# Fitting a nanobody to the RCK C-terminal domain of KPN78578_40470

This site posed a problem of mixed chemistry. Its largely helical surface set leucine, methionine, proline and valine among asparagines, a glutamine and an aspartate. A binder had to cover the nonpolar groups while leaving the polar ones hydrogen-bonded, either to itself or to water.

The target was the RCK C-terminal domain of the putative transport protein KPN78578_40470 from Klebsiella pneumoniae subsp. pneumoniae, and the binder was a 117-residue nanobody. All structures and effects on binding were computed rather than measured, resting on a prediction model's assessment of the interface.

Target sequence: RFEESSGNGHAHLHTINVRVENPNLNQMAIQDVPMLNNDNIVCSRLKRGELLMVPAPGTLIQAGDLLHLVGRPEDLHNAQLVIGQ

Starting nanobody: QVQLVESGGGLVQAGDSLRLSCAASGRTDSIVFIGWFRQAPGKERERVASILWNTGSTDYADSVKGRFTISRDNAKRTLYLQMNTLKPEDTAVYYCAAFAAGPGLYWGQGTQVTVSS

Folding the sequences together gives this model.
């Protein structure tokens, strides 16, 4: 996947797309997933099949969803380890 | 494989304090996030507090900020939840949950907290 920096000069914030591959996260609200519910990561978009949306804190994620995450590289790496690639 | 065992629940009165413990064992080196969730009768399970295992960075649900404190003892591989100024609406089964690389999600058995008015 193509990675984009959201800042100028320094890569303070990076962007990745992460597929929800952990089946245990199915039907969890974004606000209940620690790596999606802190000051360090923003889930700016969610793609589910043809549907593209801006998720709310109560939005339930599903296995197979593609999450557009913004954050620092180390925080995004921690999210990938749990959520998927 | 991570095993989690909660303890410390009980019956208390509003305004009291209670401390929950969660002992982690097994492949604890795989843990990325660990935290407390709770489920009241007839309600969905909700996050209470979580901690980034390696750094100790914490996060809290709005409903418990200022009253609850999550902490860990790395030597004992134990997670704590200090619950102060308890209210009847805090009544729930409290679960410890580990979000692990691999990927994995592991839950404890739960411990009942009941707060009477």

Numbering ran sequentially along each chain, without an antibody scheme. In the starting model, the binder's Phe99, in the third binding loop (CDR3), lay against target Leu25, Met28, Pro34, Met35 and Val82. In the binder's framework, Phe37 and Arg47 met target Asp32, and Arg47 also hydrogen-bonded to the backbone of target Gln31. Each mutant was made from the working design, the best nanobody so far, and compared with it.

## The loops around target Pro34, Asn38 and Val82

D59Y replaced a CDR2 aspartate that rested against target Asn38. When introduced into this binder, it was predicted to impair binding. The mutant could not be placed reliably on the target, so no contacts were available to explain the loss.

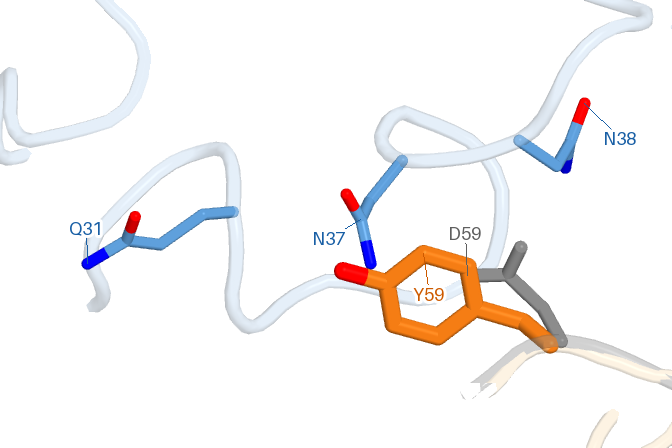
D59Y overlaid on the earlier pose near target Gln31, Asn37 and Asn38, with the old side chain gray, the new one orange and target residues blue. Here and below, any dashes link polar atoms that lie close in one sampled model; a bond that most other predictions lack is treated as absent in the text.

F33D+A101I changed a CDR1 phenylalanine lying on target Pro34 and Met35, and a CDR3 alanine touching target Leu81. Predicted affinity diminished versus the working design, and no dependable pose emerged. Placing a carboxylate against proline and methionine was plausibly costly, although its effect could not be separated from the isoleucine's.

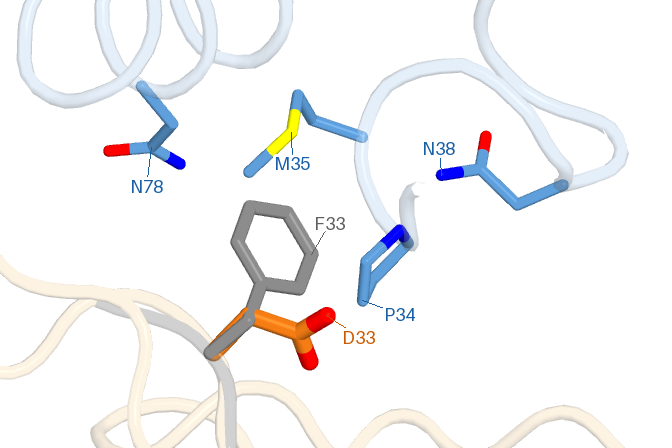
F33D overlaid on the earlier pose, with target Pro34, Met35, Asn38 and Asn78.

F33Y+S50Y+A100Y put tyrosines in place of binder Phe33, Ser50, which touched target Pro34, and Ala100, which grazed target Leu81 and Val82. The computed result was a probable impairment. The binding geometry was uncertain, but large rings at two formerly small positions may have crowded the interface.

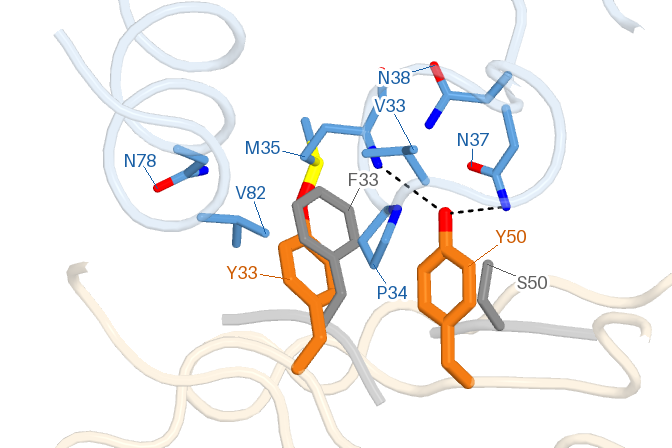
F33Y and S50Y with target residues including Pro34, Met35 and Asn38.

F33S+S50L+F99Q altered three binder residues that met target Pro34, including Phe99 with its broad nonpolar footprint. In the prediction, this mutant performed worse than the working design and had no well-defined placement. Exchanging both aromatic rings for polar groups probably left hydrophobic surface poorly covered, though no single mutation could be blamed.

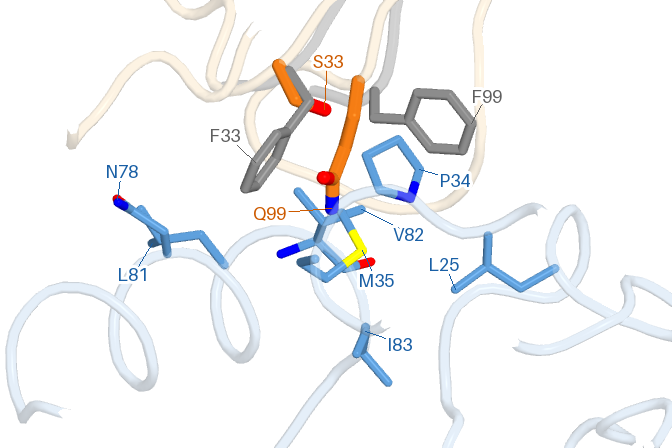
F99Q and F33S overlaid on the earlier pose, with target residues including Leu25, Pro34, Met35 and Val82.

V32A shortened the CDR1 valine that contacted target Asn78, Leu81 and Val82. According to the model, it probably impaired binding, and the starting sequence remained the working design. No trustworthy pose resulted, but alanine presumably could not reach the helix as valine's branches had.

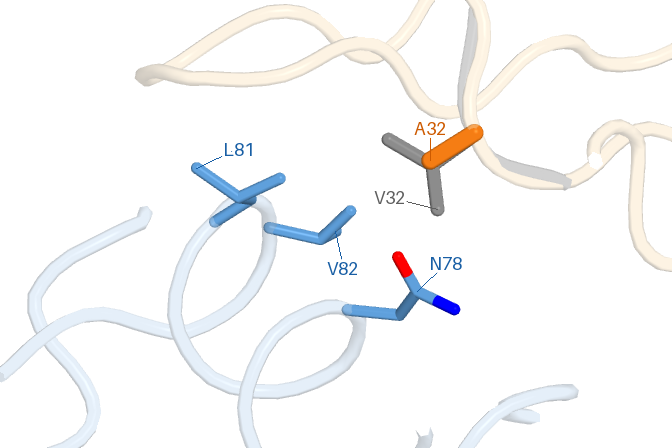
V32A overlaid on the earlier pose beside target Asn78, Leu81 and Val82.

## Along the helix bearing target Asn78 and Leu81

A101V enlarged the binder alanine facing target Leu81. Its introduction gave tighter predicted binding, and the mutant became the working design. Val101 kept that contact, while binder Phe37 gained one with target Met28. A modest increase in nonpolar surface may have suited the leucine and adjusted how the nanobody sat.

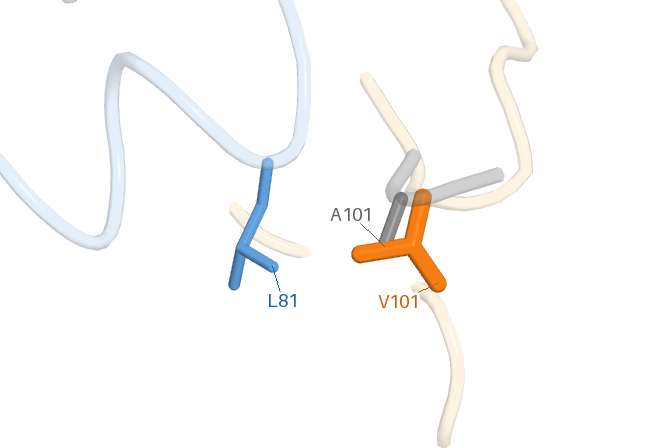
A101V beside target Leu81.

L52N replaced a CDR2 leucine that only brushed target Asn78. In this binder it improved modelled binding and was carried forward. Asn52 made no persistent target contact, but binder Arg47 gained a hydrogen bond to the backbone of target Asn37, and binder Phe33 lost a contact with target Asn78. The benefit therefore seemed indirect, perhaps arising from a small shift in seating.

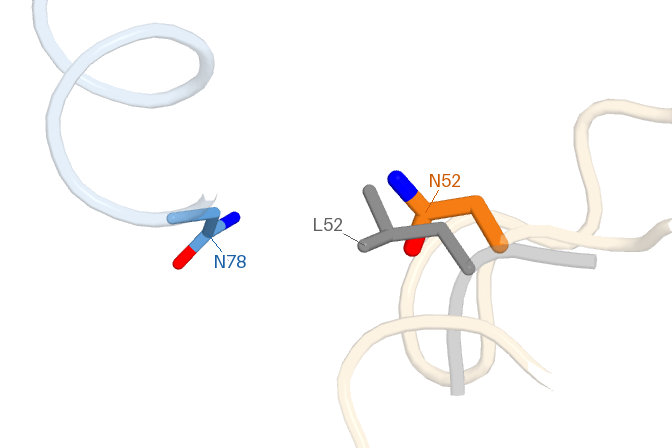
L52N near target Asn78.

## CDR3 and CDR1, from target Asn24 to Val82

L105N changed the CDR3 leucine lying against target Asn24. Predicted affinity fell far below that of the working design, and the pose became unreliable. Since leucine and asparagine are similar in size, the loss suggested a need for nonpolar character here, even opposite a polar residue.

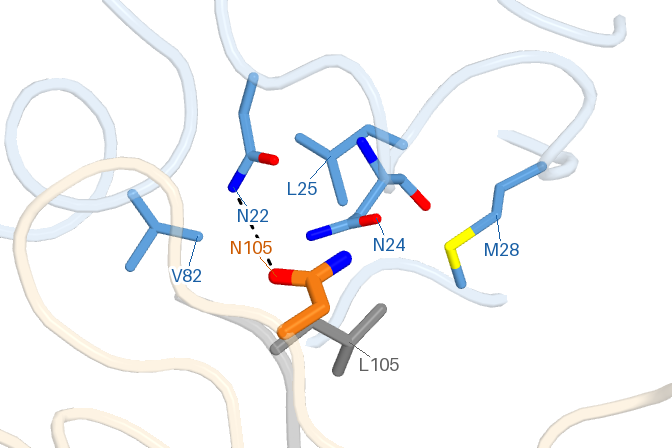
L105N with target Asn22, Asn24, Leu25, Met28 and Val82.

V32S+A100H replaced binder Val32, then touching target Asn78 and Val82, and binder Ala100, at the edge of target Leu81 and Val82. The computed verdict was a probable large impairment, with no credible pose. Serine may have given up valine's packing, histidine may have been too bulky, or both.

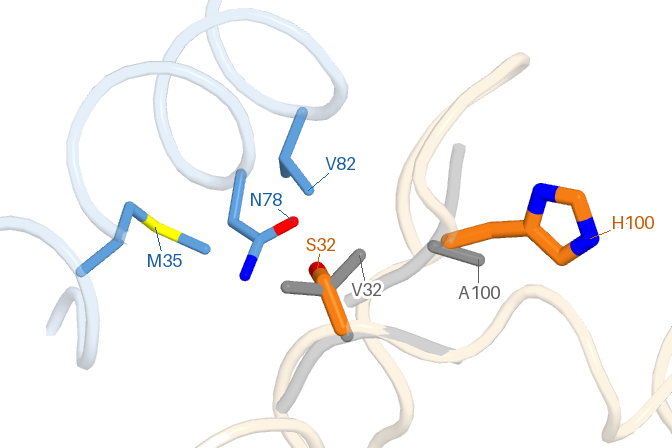
V32S and A100H overlaid on the earlier pose, with target Met35, Asn78 and Val82.

S30I+N54S+V101A changed two binder residues with no lasting target contact and restored alanine opposite target Leu81. The mutant performed better in the prediction and became the working design. Ile30 and Ser54 made no steady contacts either, Ala101 still met the leucine, and binder Arg47 lost its bond to the backbone of target Asn37. These contacts did not explain the gain, and the combination did not establish alanine as better than valine.

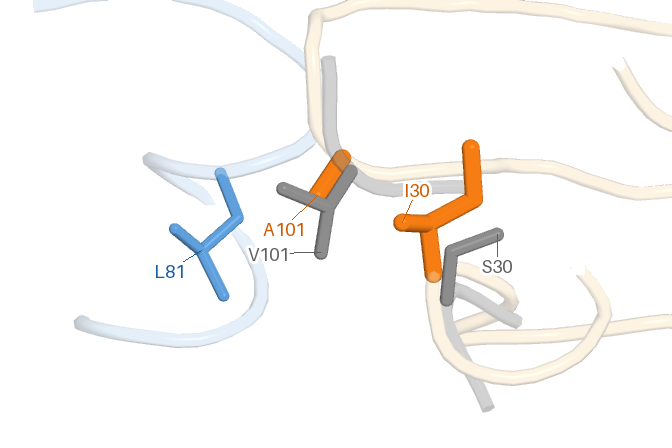
V101A and S30I, shown with target Leu81.

## The margins at target Asn40 and Leu81

S57Y+A100G altered binder Ser57, which skimmed target Asn40, and removed the binder Ala100 methyl group near target Leu81 and Val82. By the model's estimate, the pair probably impaired binding severely. Placement was unresolved, so a clash from tyrosine or a loosening of CDR3 by glycine remained only possibilities.

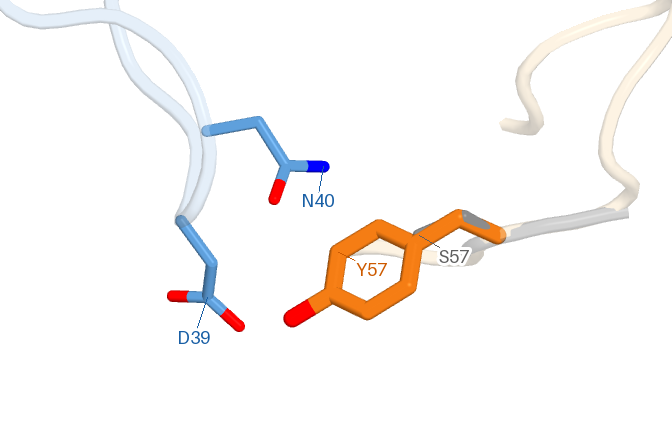
S57Y overlaid on the earlier pose near target Asp39 and Asn40.

A101W put an indole ring where the binder's alanine met target Leu81. With it came much looser predicted binding. Trp101 still contacted the leucine, so the contacts alone gave no explanation. Given the earlier gain with valine, the position seemed to accommodate a little extra bulk but not a large ring.

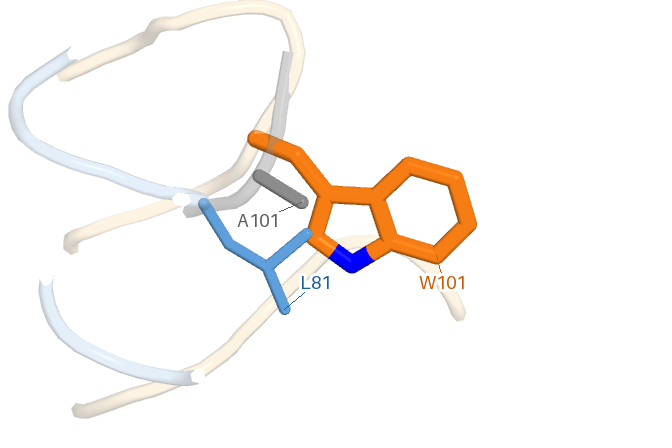
A101W beside target Leu81.

## The surface from target Pro34 to Asn38

F33M+A100R exchanged the binder's ring on target Pro34 and Met35 for a flexible chain, and its alanine near target Leu81 and Val82 for a long cation. Together they were predicted to impair binding greatly. Met33 kept the ring's partners and Arg100 made only glancing contact, while binder Pro103 lost its contact with target Val82. Poorer packing by methionine or a disturbed CDR3 could have been responsible.

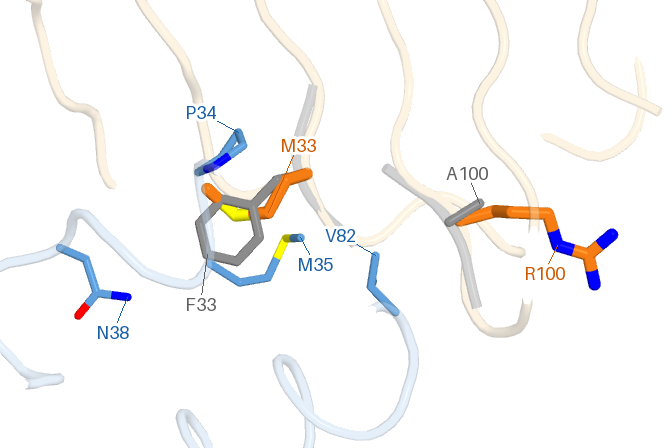
F33M and A100R with target Pro34, Met35, Asn38 and Val82.

F33Y+D59Y added a hydroxyl to that same ring and replaced binder Asp59, by then only lightly touching target Asn37 and Asn38. Predicted affinity improved over the working design, and both mutations were kept. Tyr33 preserved the packing on target Pro34 and Met35 and hydrogen-bonded to target Asn38, whereas Tyr59 merely grazed target Gln31 and Asn37. Binder Arg47 gained hydrogen bonds to the backbone and side chain of target Asn37, plus a contact with target Pro34, which binder Ser50 lost.

Tyrosine at position 33 plausibly suited the boundary between nonpolar surface and an amide, but its contribution was not isolated. Both mutations had appeared in losing mutants, D59Y on its own, so their value apparently depended on the surrounding sequence.

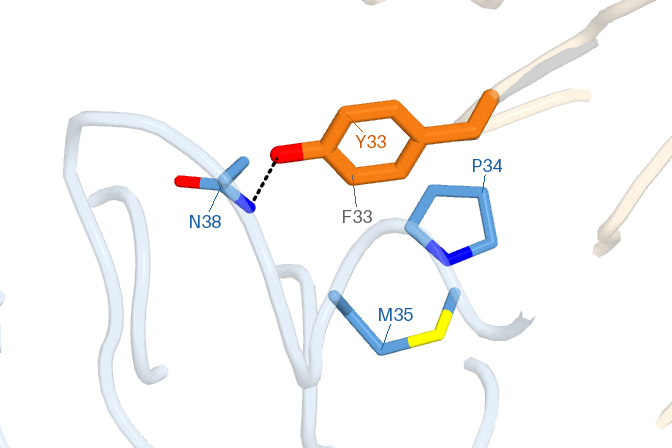
F33Y with target Pro34, Met35 and Asn38.

## CDR2 and the CDR3 flank at target Asn24

Y59V+L105V placed valines at binder Tyr59, near target Gln31 and Asn37, and binder Leu105, against target Asn24. The prediction was a probable wash, and the working design stayed unchanged. Val59 contacted target Asn38, while Val105 retained the Asn24 contact and added a hydrogen bond through its own backbone. Target Pro34 regained binder Ser50 and lost binder Arg47. A smaller hydrophobe seemed acceptable at position 105, although opposing effects might have cancelled.

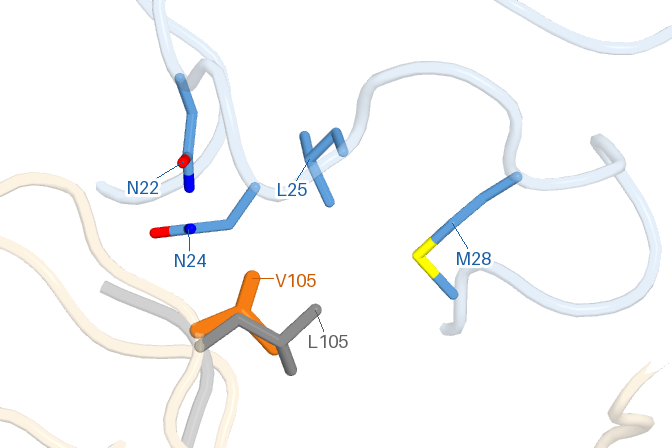
L105V with target Asn22, Asn24, Leu25 and Met28.

N52L+G104L+L105S changed binder Asn52, which had no stable partner, Gly104, which skirted target Asn22, Asn24 and Val82, and Leu105, on target Asn24. The mutant performed far worse than the working design in the model and lacked a reliable pose. Reversing an earlier gain, adding bulk at a glycine and making position 105 polar could each have contributed.

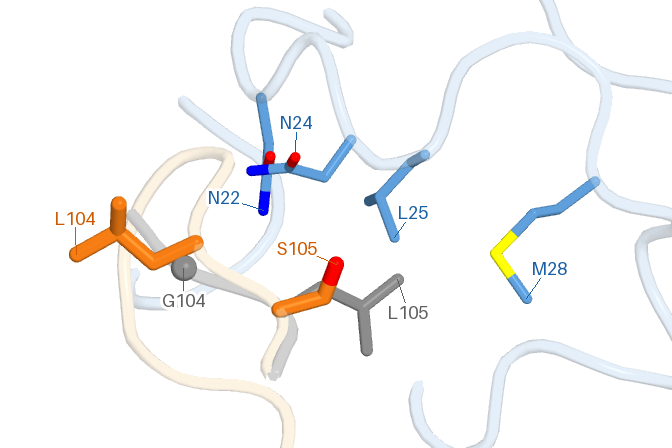
L105S and G104L overlaid on the earlier pose, with target Asn22, Asn24, Leu25 and Met28.

## The whole interface

The best design carried S30I+F33Y+L52N+N54S+D59Y, with position 101 back at alanine. It was predicted to bind far better than the starting nanobody, and its interface was modelled with confidence.

Final nanobody: QVQLVESGGGLVQAGDSLRLSCAASGRTDIIVYIGWFRQAPGKERERVASINWSTGSTYYADSVKGRFTISRDNAKRTLYLQMNTLKPEDTAVYYCAAFAAGPGLYWGQGTQVTVSS

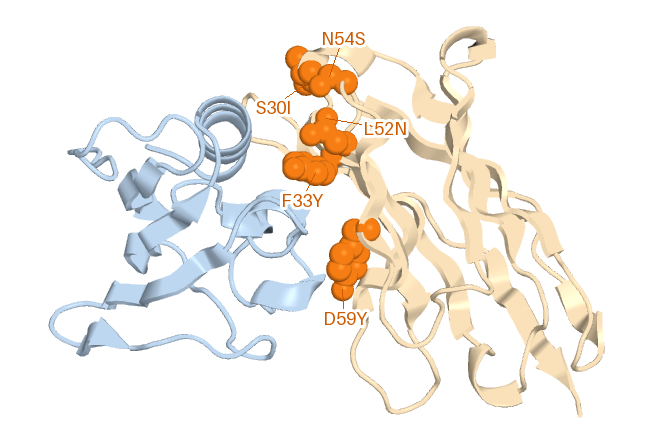
The final complex, with the target pale blue, the binder pale orange and side chains that differ from the start as orange spheres.

The predictions favored a nonpolar center bordered by hydrogen bonds. Binder Phe99 covered the target's hydrophobic patch, and binder Tyr33 combined a ring on target Pro34 and Met35 with a bond to target Asn38. The framework residues Phe37 and Arg47, never mutated, supplied packing at target Met28 and Asp32 and hydrogen bonds at target Gln31, Asp32 and Asn37.

Around that center, the models preferred aliphatic binder side chains: valine at 32, alanine or valine at 101, and leucine or possibly valine at 105, with the unchanged Pro103 against target Asn22 and Val82. Asparagine was favored over leucine at 52 despite making no steady contact. The clearest things to avoid were trimming binder position 32, tryptophan at 101 and a polar side chain at 105. Removing the binder's rings at 33 or 99, or replacing its Ala100 or Gly104, also accompanied weaker predicted binding, though that evidence came only from combined mutations.